How does a binder grip a surface where greasy side chains sit among exposed backbone and polar groups? This site on a bacterial ester cyclase poses that problem, with methionines, prolines and aromatic rings spread over loops and helices beside glutamates and glutamines. The binder is a nanobody.

Target: MSEANKAVVRRIVEEVWNGKKHDMIDKFYAADFVNVDPSSPEVKNLEQFKQWVAVMNAGFPDEQVTIVDMVAEGDKVAKQWSAKATHTGEFMGIPPTNKKADMFGITIYRIFDGKVKECVWSYDTYGFMVQLGVIPSE

Starting nanobody: QVQLQESGGGLVQAGGSLRLSCAASGYPVSLLVTGWYRQAPGKEREFVAAILISGATYYADSVKGRFTISRDNAKNTVYLQMNSLKPEDTAVYYCAANLVNYPFKQYWGQGTQVTVSS

Computed backbone of the complex, before any changes:
Amino acid sequence: MSEANKAVVRRIVEEVWNGKKHDMIDKFYAADFVNVDPSSPEVKNLEQFKQWVAVMNAGFPDEQVTIVDMVAEGDKVAKQWSAKATHTGEFMGIPPTNKKADMFGITIYRIFDGKVKECVWSYDTYGFMVQLGVIPSE
Amino acid sequence: QVQLQESGGGLVQAGGSLRLSCAASGYPVSLLVTGWYRQAPGKEREFVAAILISGATYYADSVKGRFTISRDNAKNTVYLQMNSLKPEDTAVYYCAANLVNYPFKQYWGQGTQVTVSS
Repeated sequence: MSEANKAVVRRIVEEVWNGKKHDMIDKFYAADFVNVDPSSPEVKNLEQFKQWVAVMNAGFPDEQVTIVDMVAEGDKVAKQWSAKATHTGEFMGIPPTNKKADMFGITIYRIFDGKVKECVWSYDTYGFMVQLGVIPSE
Repeated sequence: QVQLQESGGGLVQAGGSLRLSCAASGYPVSLLVTGWYRQAPGKEREFVAAILISGATYYADSVKGRFTISRDNAKNTVYLQMNSLKPEDTAVYYCAANLVNYPFKQYWGQGTQVTVSS
């Protein structure tokens, strides 16, 4: 069960995030999916999550995610990830700056019957915004 | 919960100047990405200028050298100084802001009319 749940997470990274197959979100995520993201607290359900993905893709269409590590127990998979992106589209109302940024985070998936029922996100929004020049560096 | 109120619009002759103000409440302007946008009748809303938390500024090509965006943290206000105004600058000007922790939520003011007569 844990290996099958890890395989679901690997396919999401490969097809949805890196393959840009955003129409496959319905394949991997339950209709009653719940999202918990302190950096984007208004993103709570599947439709809002799809919009979040579209906004990120519009701003950073070259984003690539690397799975750094992954552990699983029961219905949960914790994915440690990194991402590289270039600000080549509009983001936060700001026109493209062409700045490059790395993002790091952990996502905890709860998976039932091969579908993601819940995500909890934690990632370094501050570091990302510093790299984009939105927030000053030290 | 962030509220934005524009002021300073009006009627001005070509070649003239106006200063728009965007007063923020409910959140420190020093922690906002703030920008100005404008919409002329029958046209899409377009980017004019932005000031980032870092203080970096960006301008649309059509306004570079004529418009200056600035921020006064003590007054919790962002300004747009518009010089050498042209009839094509006629539009409703909107202030908008984003929080770093909620980058997908954009807060908008109600807009202020700028009319540049020839």

Every structure and verdict on binding here comes from computation, not measurement. Numbering runs sequentially along each chain, without an antibody scheme. Each mutant is compared with the parent, the best design so far. Substituted residues belong to the binder, and the residues they touch belong to the target.

What follows from S54L with Q106Y? In CDR2, S54 hydrogen-bonds to the backbones of G133 and V134 and rests against I135 and P136. Q106, in CDR3, only grazes G93.

Prediction: The mutant is much less likely to bind, by the model, and finds no reliable pose. Leucine lacks serine's hydroxyl and may crowd the target loop, though Q106Y could also contribute.

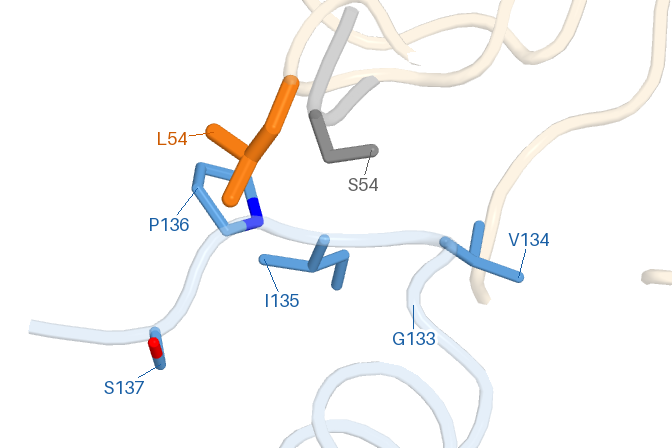
S54L laid onto the parent's pose beside G133 to S137, with the old side chain gray, the new one orange and target residues blue. Dashes in these pictures mark polar contacts in a single prediction; the discussion ignores those that don't recur across predictions.

How do N98M and Y102I fare in CDR3? N98 lies against M92, and Y102 against P41.

Prediction: The modelled interface deteriorates. I102 keeps P41, but M98 merely brushes I94. The binder's P103 also leaves M92, so poorer coverage of that methionine may be the cost.

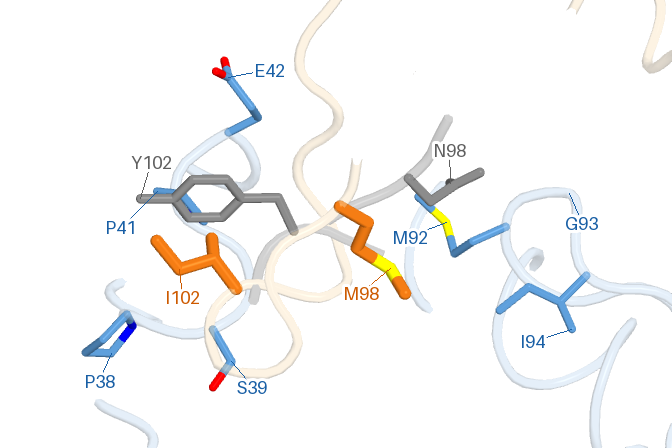
Y102I and N98M near the target's P41, M92 and I94.

Suppose L52V accompanies V100L? L52, in CDR2, contacts I94 and V134, while V100, in CDR3, contacts M129 and I135.

Prediction: Binding becomes more likely, by the model, and this mutant is the new parent. V52 keeps both partners, and L100 meets M129 and V134. The binder's framework Y37 moves its hydrogen bond from G93 to E90. The pair may fit this hydrophobic patch better, but neither substitution earns the credit alone.

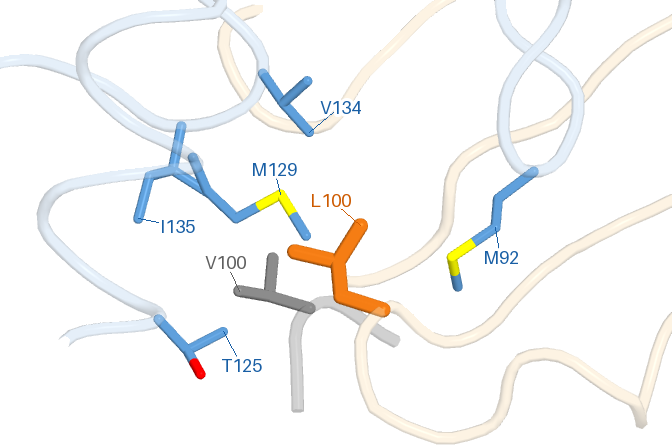
V100L beside the target's M129, V134 and I135.

What about S54L with Y102R? S54 still holds the G133 to P136 stretch, and Y102 now touches both P41 and E42.

Prediction: The modelled interface deteriorates sharply, leaving no dependable pose. S54L is shared with the earlier collapse, making it the stronger suspect.

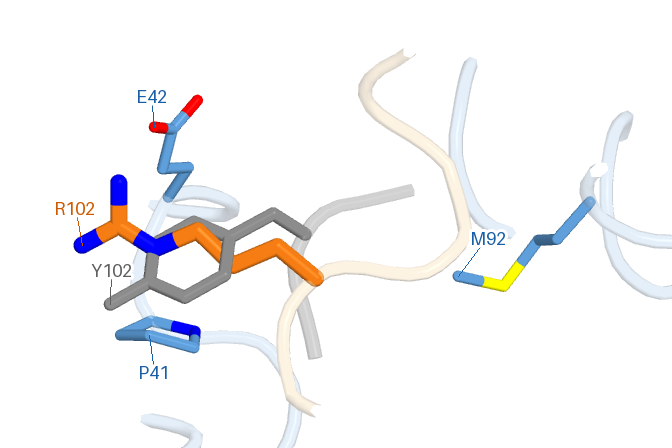
Y102R laid onto the parent's pose near the target's P41, E42 and M92.

Where do N98D and L99I lead? N98 rests on M92, which L99 scarcely reaches.

Prediction: By the model, this mutant is far less likely to bind, and its placement is uncertain. A negative charge beside nonpolar M92 could be costly, although isoleucine's branching might also disturb CDR3.

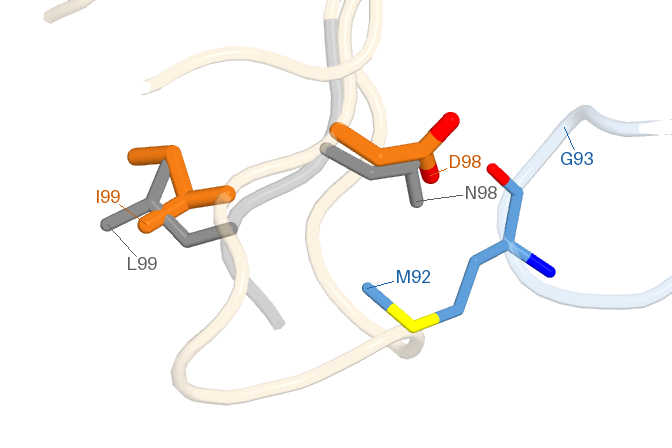
N98D and L99I by the target's M92 and G93.

What happens with I53T and Y58N in CDR2? I53 makes a backbone hydrogen bond with V134 and touches I135. Y58 covers I94, P95 and T97.

Prediction: The modelled interface deteriorates greatly, and no convincing arrangement emerges. Both substitutions shrink side chains and add polarity, plausibly stripping cover from greasy target residues.

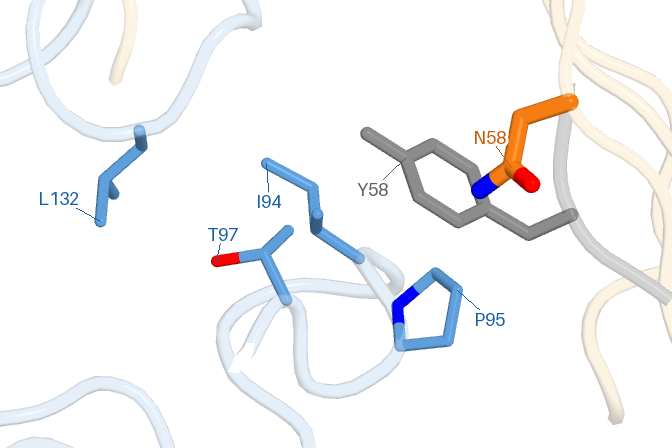
Y58N near the target's I94, P95 and T97.

And I53V with S54N? Both original residues pair with the backbone of V134 and contact I135, and S54 also bonds to G133 and touches P136.

Prediction: The mutant is much less likely to bind, by the model, with no trustworthy pose. Asparagine can hydrogen-bond but is larger than serine, so space may matter here. The effect of I53V is not separable.

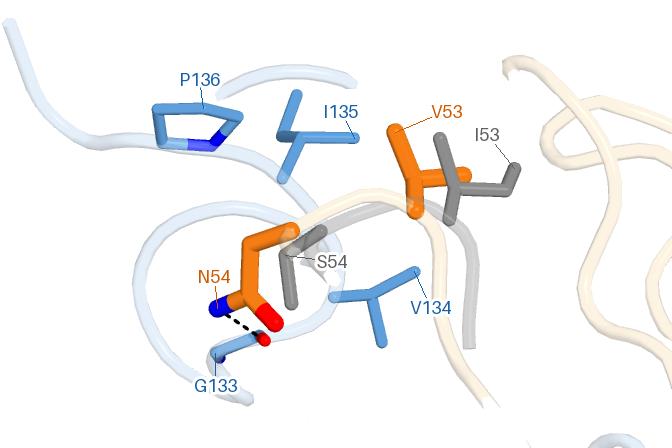
S54N and I53V along the target's G133 to P136.

How does the site respond to A56R and L100F? A56, in CDR2, skims G133, and L100 sits on M129 and V134.

Prediction: The modelled interface deteriorates. R56 contacts G133 but brings positive charge near the target's K99, while F100 exchanges leucine's partners for I135. Either repulsion or the ring's poorer fit could be responsible.

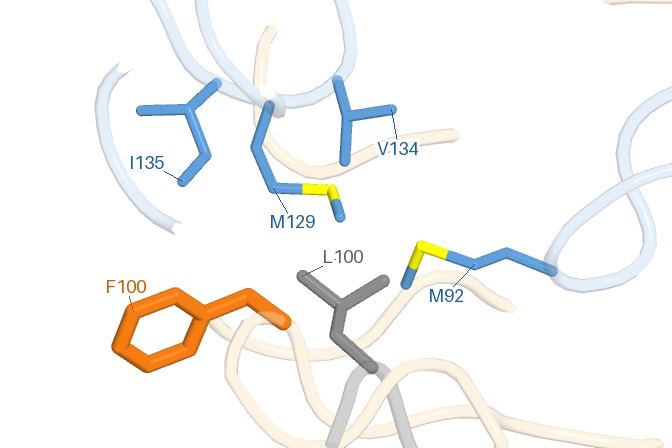
L100F among the target's M92, M129, V134 and I135.

What comes of L100M with P103F? L100 contacts M129 and V134, and P103, further along CDR3, contacts W52 and M92.

Prediction: Binding is less likely, by the model. F103 bonds to the backbone of S39 and reaches F91, M92, Y123, T125, F128 and M129, yet M100 keeps neither of leucine's partners and touches I135 instead. That loss may outweigh the ring's gains.

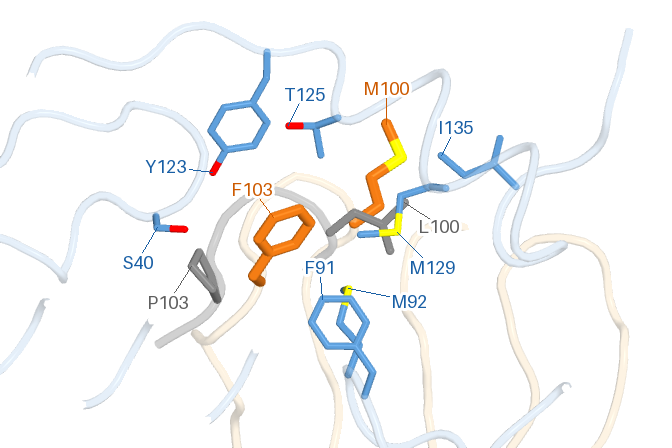
P103F and L100M near the target's F91, M92, M129 and I135, with the parent laid onto the new pose.

What do Y58Q and F104G do? Y58 spans I94, P95 and T97, while F104, in CDR3, lies against V43, Q48, Q51, W52 and V55.

Prediction: The modelled interface deteriorates. Q58 retains only P95, and G104 hardly reaches V55. Removing both rings probably leaves too much target surface uncovered.

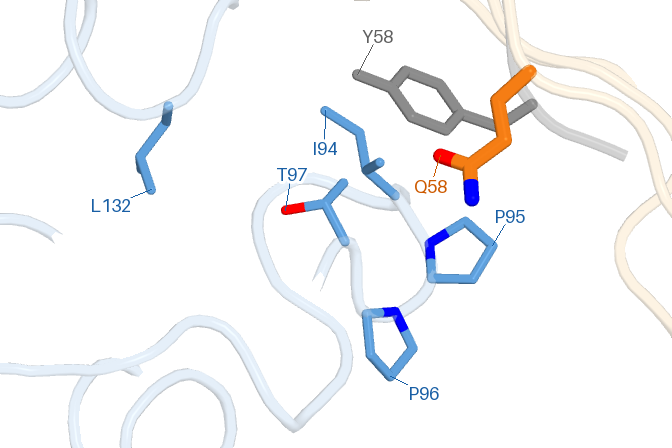
Y58Q beside the target's I94, P95 and T97.

Suppose P103F is paired with F104L? P103 touches W52 and M92, and F104 occupies the surface formed by V43, Q48, Q51, W52 and V55.

Prediction: The modelled interface improves, and both substitutions are carried forward. F103 nestles among S40, W52, F91, M92 and M129. L104 keeps most of its predecessor's partners, and both backbones now hydrogen-bond to E42. Since P103F lost ground alongside L100M, its value seems to depend on its neighbors.

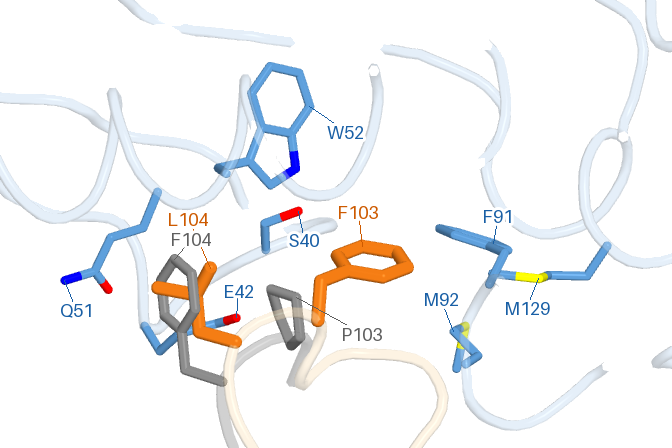
F104L and P103F around the target's E42, W52, F91 and M92.

What is the effect of Y102R with F103M? Y102 leans on E42. F103 bonds to E42 through its backbone and contacts S40, W52, F91, M92 and M129.

Prediction: This mutant is more likely to bind, by the model, and becomes the parent. M103 keeps the backbone bond, F91 and M92, and adds M56, perhaps helped by its flexibility. R102 lies against E42, where opposite charges may help, though no salt bridge appears. Arginine's acceptance here further implicates S54L in their earlier pairing.

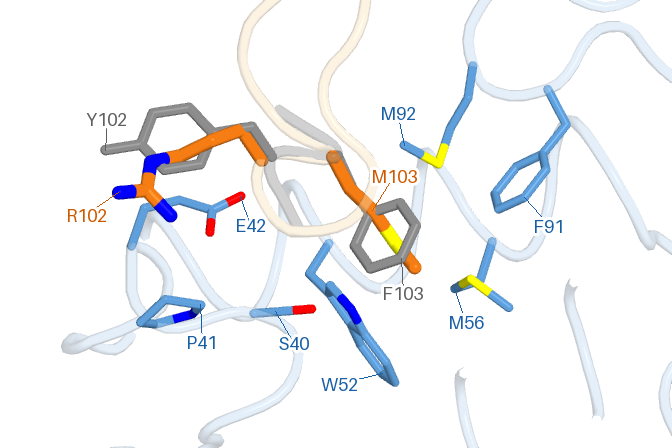
F103M and Y102R near the target's E42, M56, F91 and M92.

How about L99I with L104S? L99 just brushes M92. L104 makes a backbone bond to E42 and contacts E42, V43, Q48, Q51 and W52.

Prediction: The modelled interface deteriorates. I99 remains marginal, while S104 adds a hydrogen bond to E42 and touches V55 but gives up V43, Q48 and Q51. The polar bond apparently cannot replace leucine's bulk.

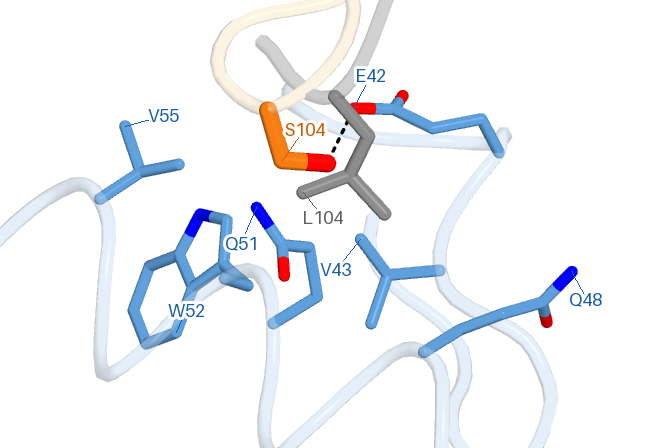
L104S among the target's E42, V43, Q48, Q51 and W52.

What results from S54G with L104N? S54 grips G133 to P136, and L104 fills the space between E42, V43, Q48, Q51 and W52.

Prediction: The model makes this mutant less likely to bind. G54 preserves only the backbone bond to V134. N104 gains hydrogen bonds to Q48, Q51 and W52 but loses V43. Burying an amide may be costly, as may losing serine's hydroxyl.

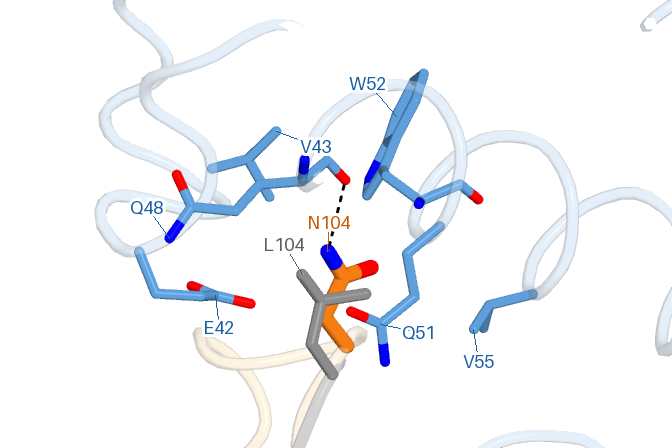
L104N near the target's E42, Q48, Q51 and W52.

Where do N101L and R102S take the design? N101, in CDR3, lightly touches S39 through E42, and R102 rests on E42.

Prediction: The modelled interface deteriorates. L101 settles on S39, but S102 nearly loses E42, and the binder's M103 leaves M56. A shorter, uncharged residue at 102 may support this end of the loop less well.

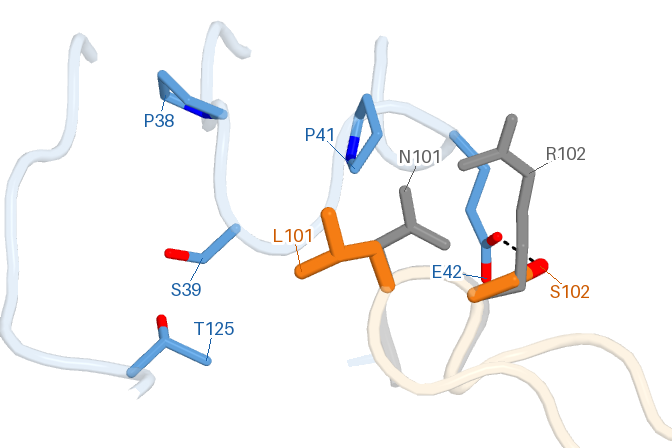
N101L and R102S beside the target's S39, P41 and E42.

The best design overall carries L52V, V100L, Y102R, P103M and F104L. By the model it is far more likely to bind than the starting nanobody, and its interface is predicted with confidence.

Final nanobody: QVQLQESGGGLVQAGGSLRLSCAASGYPVSLLVTGWYRQAPGKEREFVAAIVISGATYYADSVKGRFTISRDNAKNTVYLQMNSLKPEDTAVYYCAANLLNRMLKQYWGQGTQVTVSS

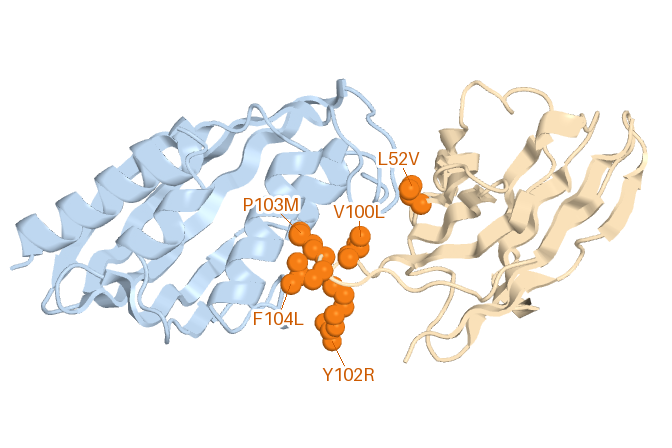
The whole final complex, target pale blue and binder pale orange, with side chains that differ from the start as orange spheres.

For this target, the predictions favor a CDR2 that pairs with the V134 backbone through I53 and S54, with serine's small hydroxyl reaching G133. They favor hydrophobic cover for I94 and P95, supplied by the binder's V52, Y58 and framework F47, with Y37 bonding to E90. In CDR3, they favor neutral N98 against M92, leucine at 100 against M129, and a long side chain such as arginine at 102 beside E42. Methionine at 103 and leucine at 104 cover the target's M56, F91, M92 and W52 while their backbones bond to E42.

The predictions argue against enlarging position 54, shrinking 58, adding negative charge at 98 or positive charge at 56, putting phenylalanine or methionine at 100, and placing tiny or polar residues at 104. Because substitutions always came in pairs, each of these preferences remains an inference.